A nanobody against a TubC docking domain

A tyrosine lies in a strand on the surface of our target, with an aspartate and a glutamate close by. The target is a TubC N-terminal docking domain-containing protein from Pseudomonadota, and the binder is a nanobody. Every structure and outcome that follows is a model's prediction, untested by experiment.

The target sequence is: MNAIEIIKELRGQNFTVKADGDYLELSPPEKITDELINRLKKHKPAIIAELKREERRNKVLAILADNPSTSRAIIADVDSDPDNVILTIAIRDQYSFEMTIPKAKYDAFILLELIEKGSLQ

The starting nanobody is: QVQLQESGGGLVQAGGSLRLSCTYSGQSFSKTNMGWFRQAPGKERETVATIRAYGGSTQYADAVKGRFTISRDNAKDTVYLEMNSLKPEDTAVYYCASWSPRRVDFSPSNWGQGTQVTVSS

A model of the two together, with the target as the first chain:
Amino acid sequence: MNAIEIIKELRGQNFTVKADGDYLELSPPEKITDELINRLKKHKPAIIAELKREERRNKVLAILADNPSTSRAIIADVDSDPDNVILTIAIRDQYSFEMTIPKAKYDAFILLELIEKGSLQ
Amino acid sequence: QVQLQESGGGLVQAGGSLRLSCTYSGQSFSKTNMGWFRQAPGKERETVATIRAYGGSTQYADAVKGRFTISRDNAKDTVYLEMNSLKPEDTAVYYCASWSPRRVDFSPSNWGQGTQVTVSS
Repeated sequence: MNAIEIIKELRGQNFTVKADGDYLELSPPEKITDELINRLKKHKPAIIAELKREERRNKVLAILADNPSTSRAIIADVDSDPDNVILTIAIRDQYSFEMTIPKAKYDAFILLELIEKGSLQ
Repeated sequence: QVQLQESGGGLVQAGGSLRLSCTYSGQSFSKTNMGWFRQAPGKERETVATIRAYGGSTQYADAVKGRFTISRDNAKDTVYLEMNSLKPEDTAVYYCASWSPRRVDFSPSNWGQGTQVTVSS
């Protein structure tokens, strides 16, 4: 089973599933068994990554919900990947998606400089 | 605020026994995972034994299985480590630790000061 399927299964069993940094948390704790812990061990990194993806998607959708006149929203995650920035983009009433950009290419001052040069053309 | 206080360490001959105790000061001891960890000089801290809040299930490091027993007394807010058939390799500082039962792994959030166990040959 992949991480998405595991999260879905856990939620179907009435677990709340959360990532807290590099830690995986389940509620209610009374239902956690040693068998479940052993099953989840090798999937833990993938489950945490998927939960973080969900959190980023929920954040960008919340920006759209809070700003009805805006047609799109974007957030940047600079912390989850040491080498990349993860951009999450939502377009109102259409879709959302993620992009990764190497941190060497994610420089706000360099990007602004390139825009200025382009507008002078 | 959680505080943990270990006692019962000391010097013992190989083949001997010790009982470590750890008192827990804080809310809801019965709802908290507890464990014993150890660290020998020049080595990383390692898990010795854990006991879950709910169901009281236990896990042990391979090196101590059959020799050590973890238990808890929720009426006294105390966790114990009964150590039998001690070996010089068991020489270490032993730490009591606690963490949220929601966590899927052994990620202690609270640590005691440690108690020295020295096993002479």

Numbering runs sequentially along each chain, with no antibody scheme. The target's tyrosine is Y23, in a stretch from D20 to S27 whose strands meet the binder's CDR3 loop. Helices supply P29, E30, D34, I37, L40, K41 and K44, and CDR2 reaches the first four of these. Mutated positions always belong to the binder. Each mutant is made from, and compared with, the best design so far, which we call the reference.

We begin with three mutations in CDR3: R to S at position 102, R to Y at position 103 and S to K at position 107. R102 has a salt bridge to the target's E25, a backbone hydrogen bond to L26, and contact with L26 and P29. R103 pairs with the target's D20 and E25 and lies against Y23, which S107 also touches. Against the target, this form is predicted to perform better than the starting design, and it becomes the reference.

S102 keeps the backbone bond and adds another hydrogen bond to the L26 backbone. Y103 hydrogen-bonds to D20 and rests against D20, Y23 and E25, while K107 touches Y23. Elsewhere, the binder's D105 gains a salt bridge to K41, and its R52 and V104 lose contact with I32 and L26 respectively. Close fit may matter more here than the arginines' charges, but we cannot credit any one mutation.

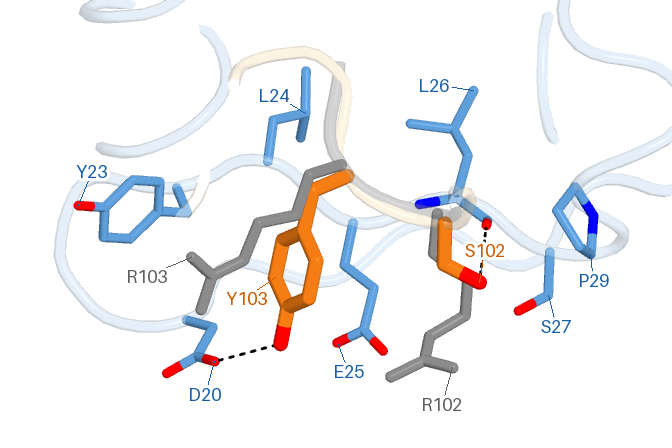
R to S at position 102 and R to Y at position 103 near the target's D20, Y23, E25 and L26, with old side chains gray, new ones orange and target residues blue. Here and below, any dashes link polar atoms that lie close in one sampled model; a bond that most other predictions lack is treated as absent in the text.

Next is P to E at position 108, where the CDR3 proline leans on the target's Y23. Introduced into this binder, the mutation is predicted to be neutral for binding, so the reference stays. The glutamate finds no lasting partner, while the binder's V104 picks up contact with K41. The proline's contact seems dispensable.

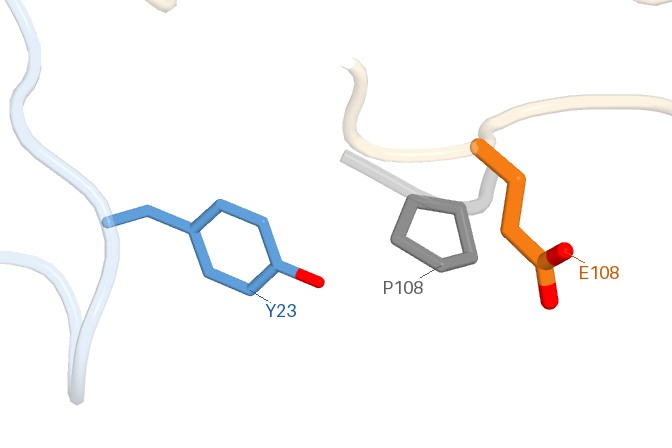
P to E at position 108, beside the target's Y23.

Now take S to P at position 102, where the serine hydrogen-bonds to the backbone of the target's L26. Due to this mutation, the modelled interaction is severely undermined, and we keep the serine. The mutant has no reliable placement on the target. Proline lacks both an amide hydrogen and a hydroxyl, and it restricts the backbone, so it probably cannot pair with the strand.

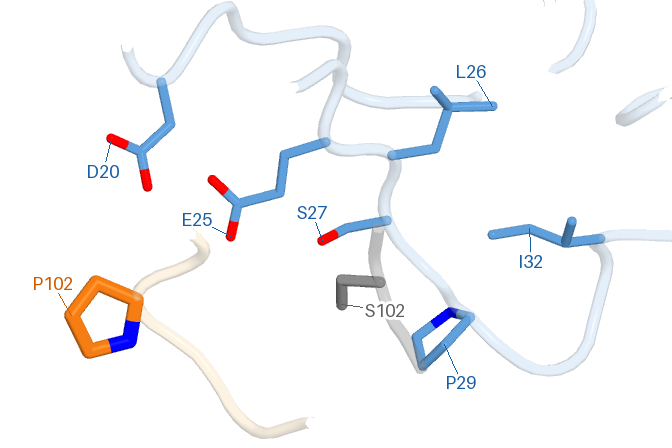
S to P at position 102, overlaid on the reference pose near the target's E25, L26 and S27.

Another CDR3 mutant combines P to E at position 101, D to Y at position 105 and F to L at position 106. P101 rests on the target's P29, D105 forms salt bridges with K41 and K44, and F106 only grazes Y23. Introducing these mutations greatly decreases the predicted affinity, and none is kept. No trustworthy pose emerges. Losing the acid that faces the lysines could contribute, as could loosening the loop, but the effects are inseparable.

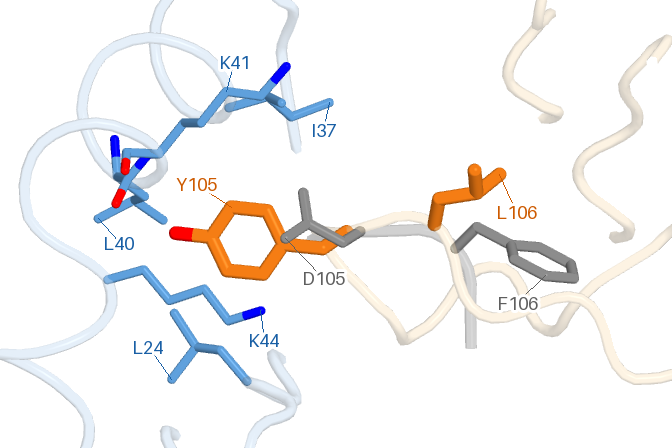
D to Y at position 105 and F to L at position 106, with the target's I37, L40, K41 and K44.

Consider V to I at position 104. This CDR3 valine makes a backbone hydrogen bond with the target's L24, and its side chain sits among L24, I37 and L40. The modelled interface after the mutation is plausibly more stable, and this mutant becomes the reference. Isoleucine keeps those contacts and also reaches K41. Its extra carbon probably fills more of the hydrophobic patch between strand and helix, while preserving the branched shape that suits a strand.

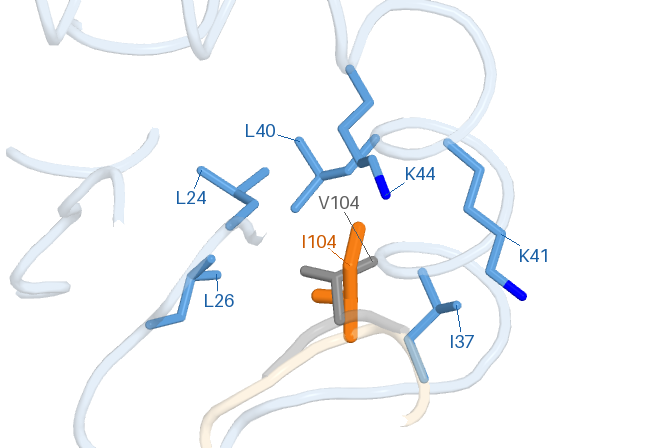
V to I at position 104, among the target's L24, I37, L40 and K41.

We now combine R to A at position 52, I to S at position 104 and D to N at position 105. R52, in CDR2, touches the target's I37, I104 occupies the hydrophobic patch, and D105 pairs with K41 and K44. Against the target, this form is predicted to perform far worse than the reference, and it is dropped. Its position on the target is uncertain. It gives up nonpolar surface and charge pairing together, and either loss could matter.

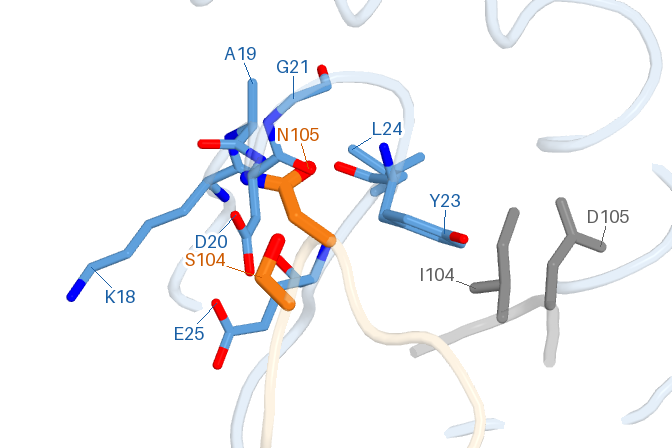
I to S at position 104 and D to N at position 105, overlaid on the reference pose with the target's D20, Y23, L24 and E25.

Next comes Y to H at position 103. The tyrosine hydrogen-bonds to the target's D20 and lies across D20, Y23 and E25. Introduced into this binder, histidine is a large predicted setback for binding, so tyrosine stays. H103 bonds to E25 and contacts only that residue, while the binder's D105 loses its salt bridge to K41 and settles against K44. Histidine is probably too short to reach D20 and Y23, as both tyrosine and the original arginine do.

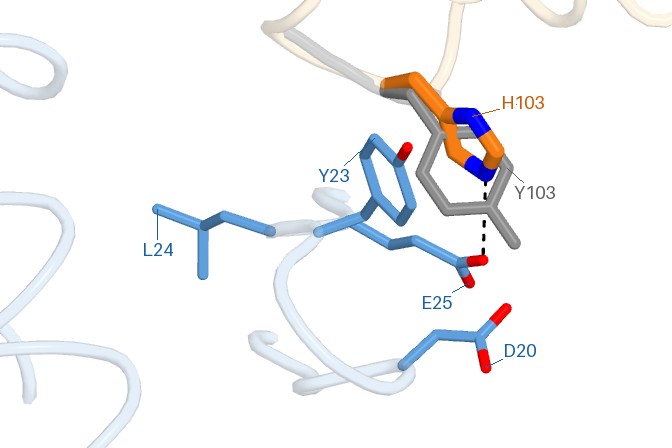
Y to H at position 103, with the target's D20, Y23 and E25.

We return to the serine that bonds to the target's L26 backbone, with S to H at position 102. With this mutation, the modelled interaction is essentially undisturbed, and the reference is unchanged. Histidine retains the backbone-to-backbone bond, touches L26, S27 and P29, and hydrogen-bonds to S27 in place of the serine's extra bond to L26. More contacts bring no clear gain, which suggests that backbone pairing is the main job here.

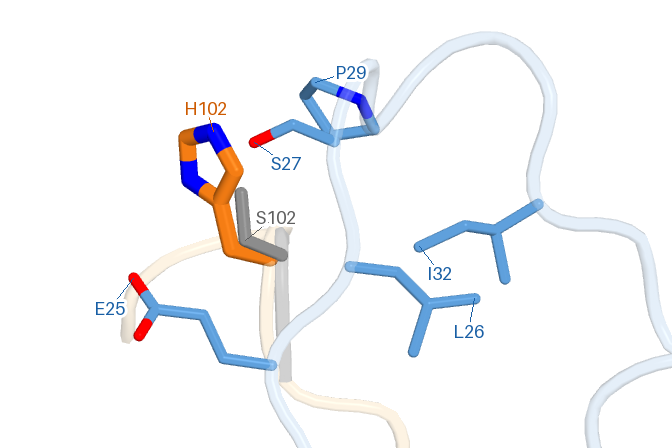
S to H at position 102, near the target's L26, S27 and P29.

Now take I to A at position 104, where isoleucine contacts the target's L24, I37, L40 and K41. Introducing alanine decreases the predicted affinity, and we keep isoleucine. A104 only brushes L24, L26, I37 and L40. The binder also loses the extra bond from S102 to L26, and D105 gives up its K41 salt bridge while touching K44. A methyl group probably leaves the patch underfilled and the neighboring loop less secure.

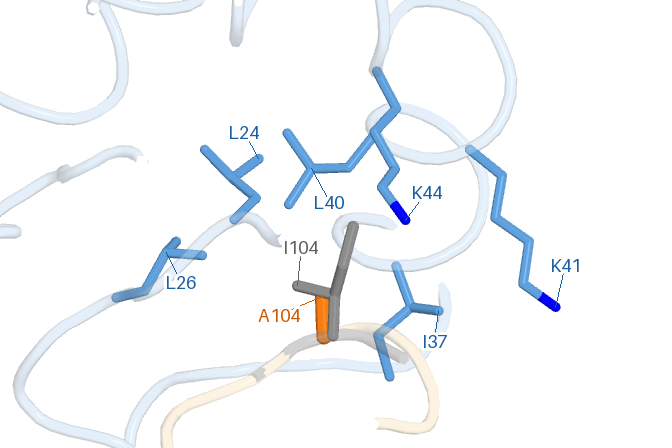
I to A at position 104, with the target's L24, L26, I37 and L40.

Consider K to L at position 107. In the current reference, this lysine both touches the target's Y23 and forms a salt bridge with D20. The modelled interface after the mutation is plausibly less stable, so lysine stays. Leucine still touches Y23 but cannot pair with D20. The binder's I104 and D105 gain contact with K44, and D105 with Y23, but the D105 salt bridge to K41 disappears. The positive charge appears useful beside D20.

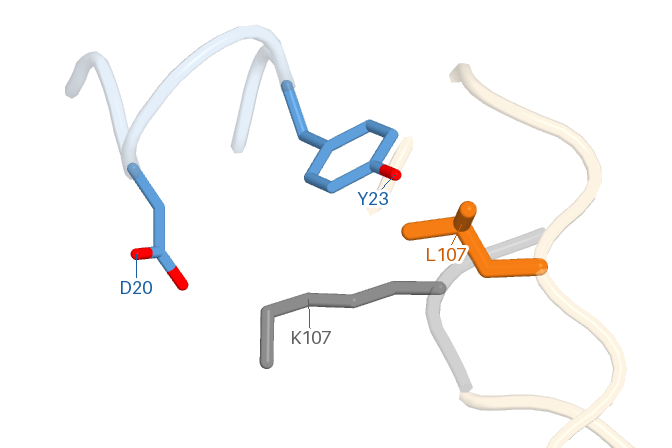
K to L at position 107, beside the target's D20 and Y23.

Next is P to R at position 101, where the proline rests on the target's P29. Against the target, the arginine form is predicted to perform far worse than the reference, and it is set aside. R101 keeps the P29 contact and even gains a salt bridge with E30. However, the binder's Y54 leaves P29, and D105 again trades its K41 salt bridge for contact with K44. Proline may hold the loop in a shape that is worth more than a new charge pair.

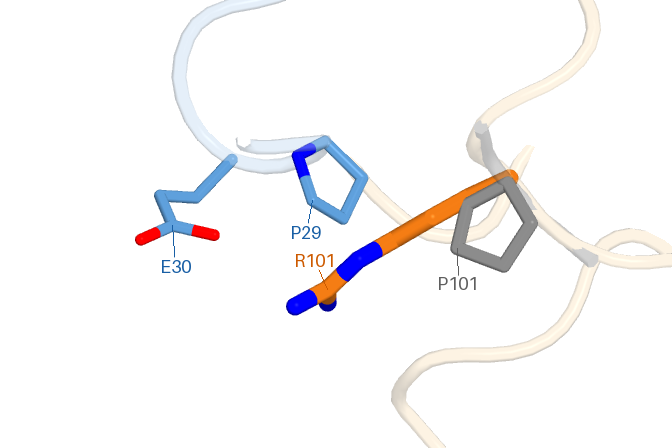
P to R at position 101, with the target's P29 and E30.

In CDR2, we make R to E at position 52, where arginine lies against the target's I37. Introduced into this binder, glutamate is predicted to be a major setback for binding, so arginine remains. E52 sits close to the target's D34, and repulsion between the acids is a likely cause. A residue with no salt bridge of its own can still be sensitive to charge reversal.

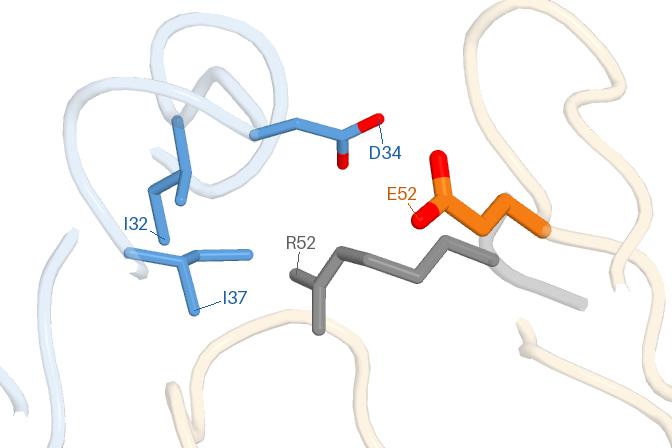
R to E at position 52, near the target's I32, D34 and I37.

Another mutant joins Y to G at position 54, S to K at position 102 and K to F at position 107. Y54, in CDR2, covers the target's P29 and E30, S102 bonds to L26, and K107 meets D20 and Y23. Due to these mutations, the modelled interaction is badly undermined, and none goes forward. No dependable pose is found. Removing the ring at 54 and the charge at 107 may both cost something, but we cannot divide the blame.

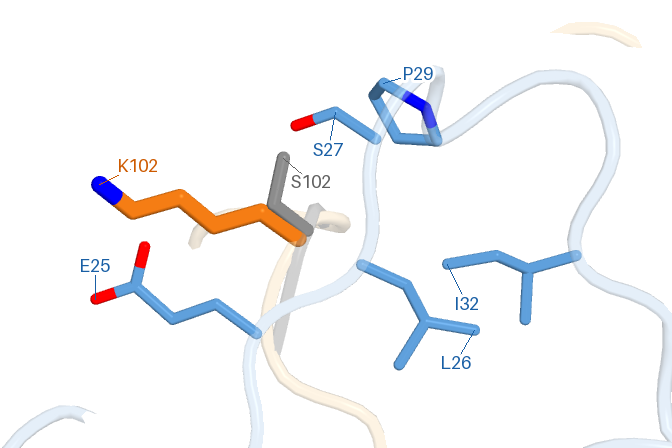
S to K at position 102, with the target's E25, L26, S27 and P29.

Now combine Q to E at position 59, I to V at position 104 and D to I at position 105. Q59, in CDR2, scarcely meets the target's K41, I104 fills the hydrophobic patch, and D105 pairs with K41 and K44. Introducing these mutations sharply lowers the predicted affinity, and the reference stands. E59 gains a salt bridge to K41, V104 no longer reaches K41, and I105 touches Y23, K41 and K44 without balancing any charge. Valine is already known to be less favored in the predictions, and losing the aspartate probably adds a cost that E59 does not repay.

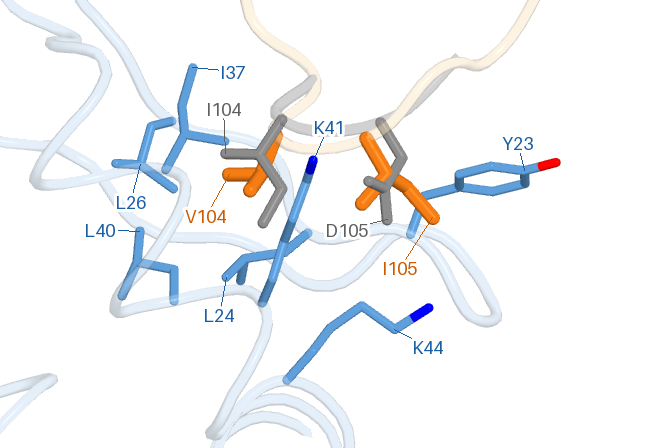
I to V at position 104 and D to I at position 105, with the target's Y23, L24, K41 and K44.

Next, P to E at position 101 comes with I to R at position 104 and F to I at position 106. The old residues respectively touch the target's P29, fill the patch around L24, and skim Y23. The modelled interface after these mutations is plausibly much less stable, and we discard them. The mutant cannot be placed with confidence. A charge in the hydrophobic patch and the missing proline are both suspects.

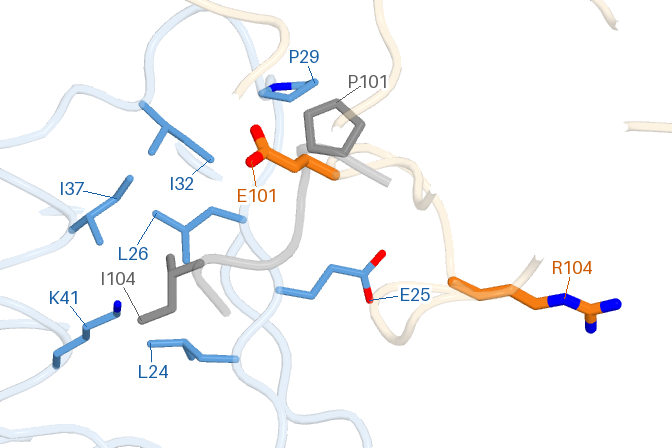
I to R at position 104 and P to E at position 101, overlaid on the reference pose with the target's L24, P29, I37 and K41.

Consider I to K at position 104 alone, replacing the side chain that meets the target's L24, I37, L40 and K41. Against the target, the lysine form is predicted to perform far worse than the reference, so isoleucine stays. Again there is no reliable pose. Lysine would probably bring a positive charge into nonpolar surroundings, close to the target's own K41 and K44.

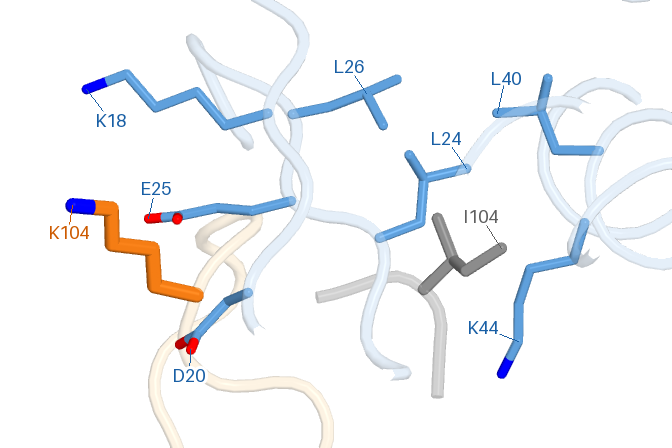
I to K at position 104, overlaid on the reference pose with the target's L24, L26, L40 and K44.

The best design overall therefore carries R to S at position 102, R to Y at position 103, V to I at position 104 and S to K at position 107. It is predicted to bind far better than the starting nanobody, although its modelled interface is only moderately certain.

Its sequence is: QVQLQESGGGLVQAGGSLRLSCTYSGQSFSKTNMGWFRQAPGKERETVATIRAYGGSTQYADAVKGRFTISRDNAKDTVYLEMNSLKPEDTAVYYCASWSPSYIDFKPSNWGQGTQVTVSS

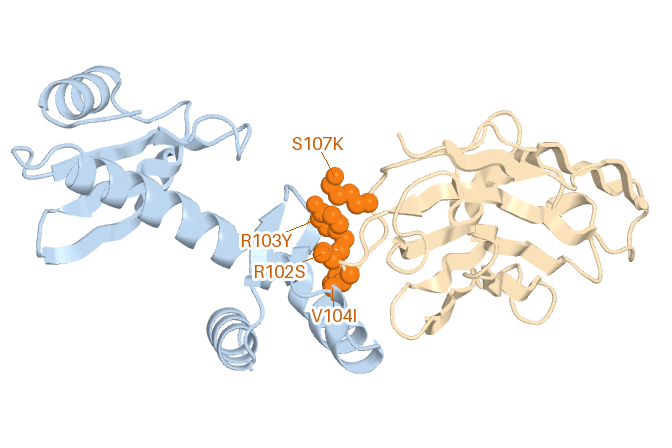
The whole final complex, with the target pale blue, the binder pale orange and the side chains that differ from the start as orange spheres.

What does this target want from a binder? The predictions favor a CDR3 that pairs its backbone with the target's L26 and L24 through positions 102 and 104. Serine or histidine suits 102, while proline does not. Position 103 favors tyrosine, which reaches D20 and Y23, over the shorter histidine. Position 104 favors a branched hydrophobic side chain against L24, I37 and L40, with isoleucine ahead of valine, and it disfavors both alanine and lysine.

Around this core, the predictions favor proline at 101 against the target's P29, lysine at 107 beside D20, and no acid at 52 near D34. They also support keeping aspartate at 105 facing K41 and K44, and tyrosine at 54 over P29 and E30, though these two are changed only alongside other mutations. Position 108 tolerates glutamate. Avoid giving up the loop's fit for a new salt bridge, since such a bridge can appear even as predicted binding falls.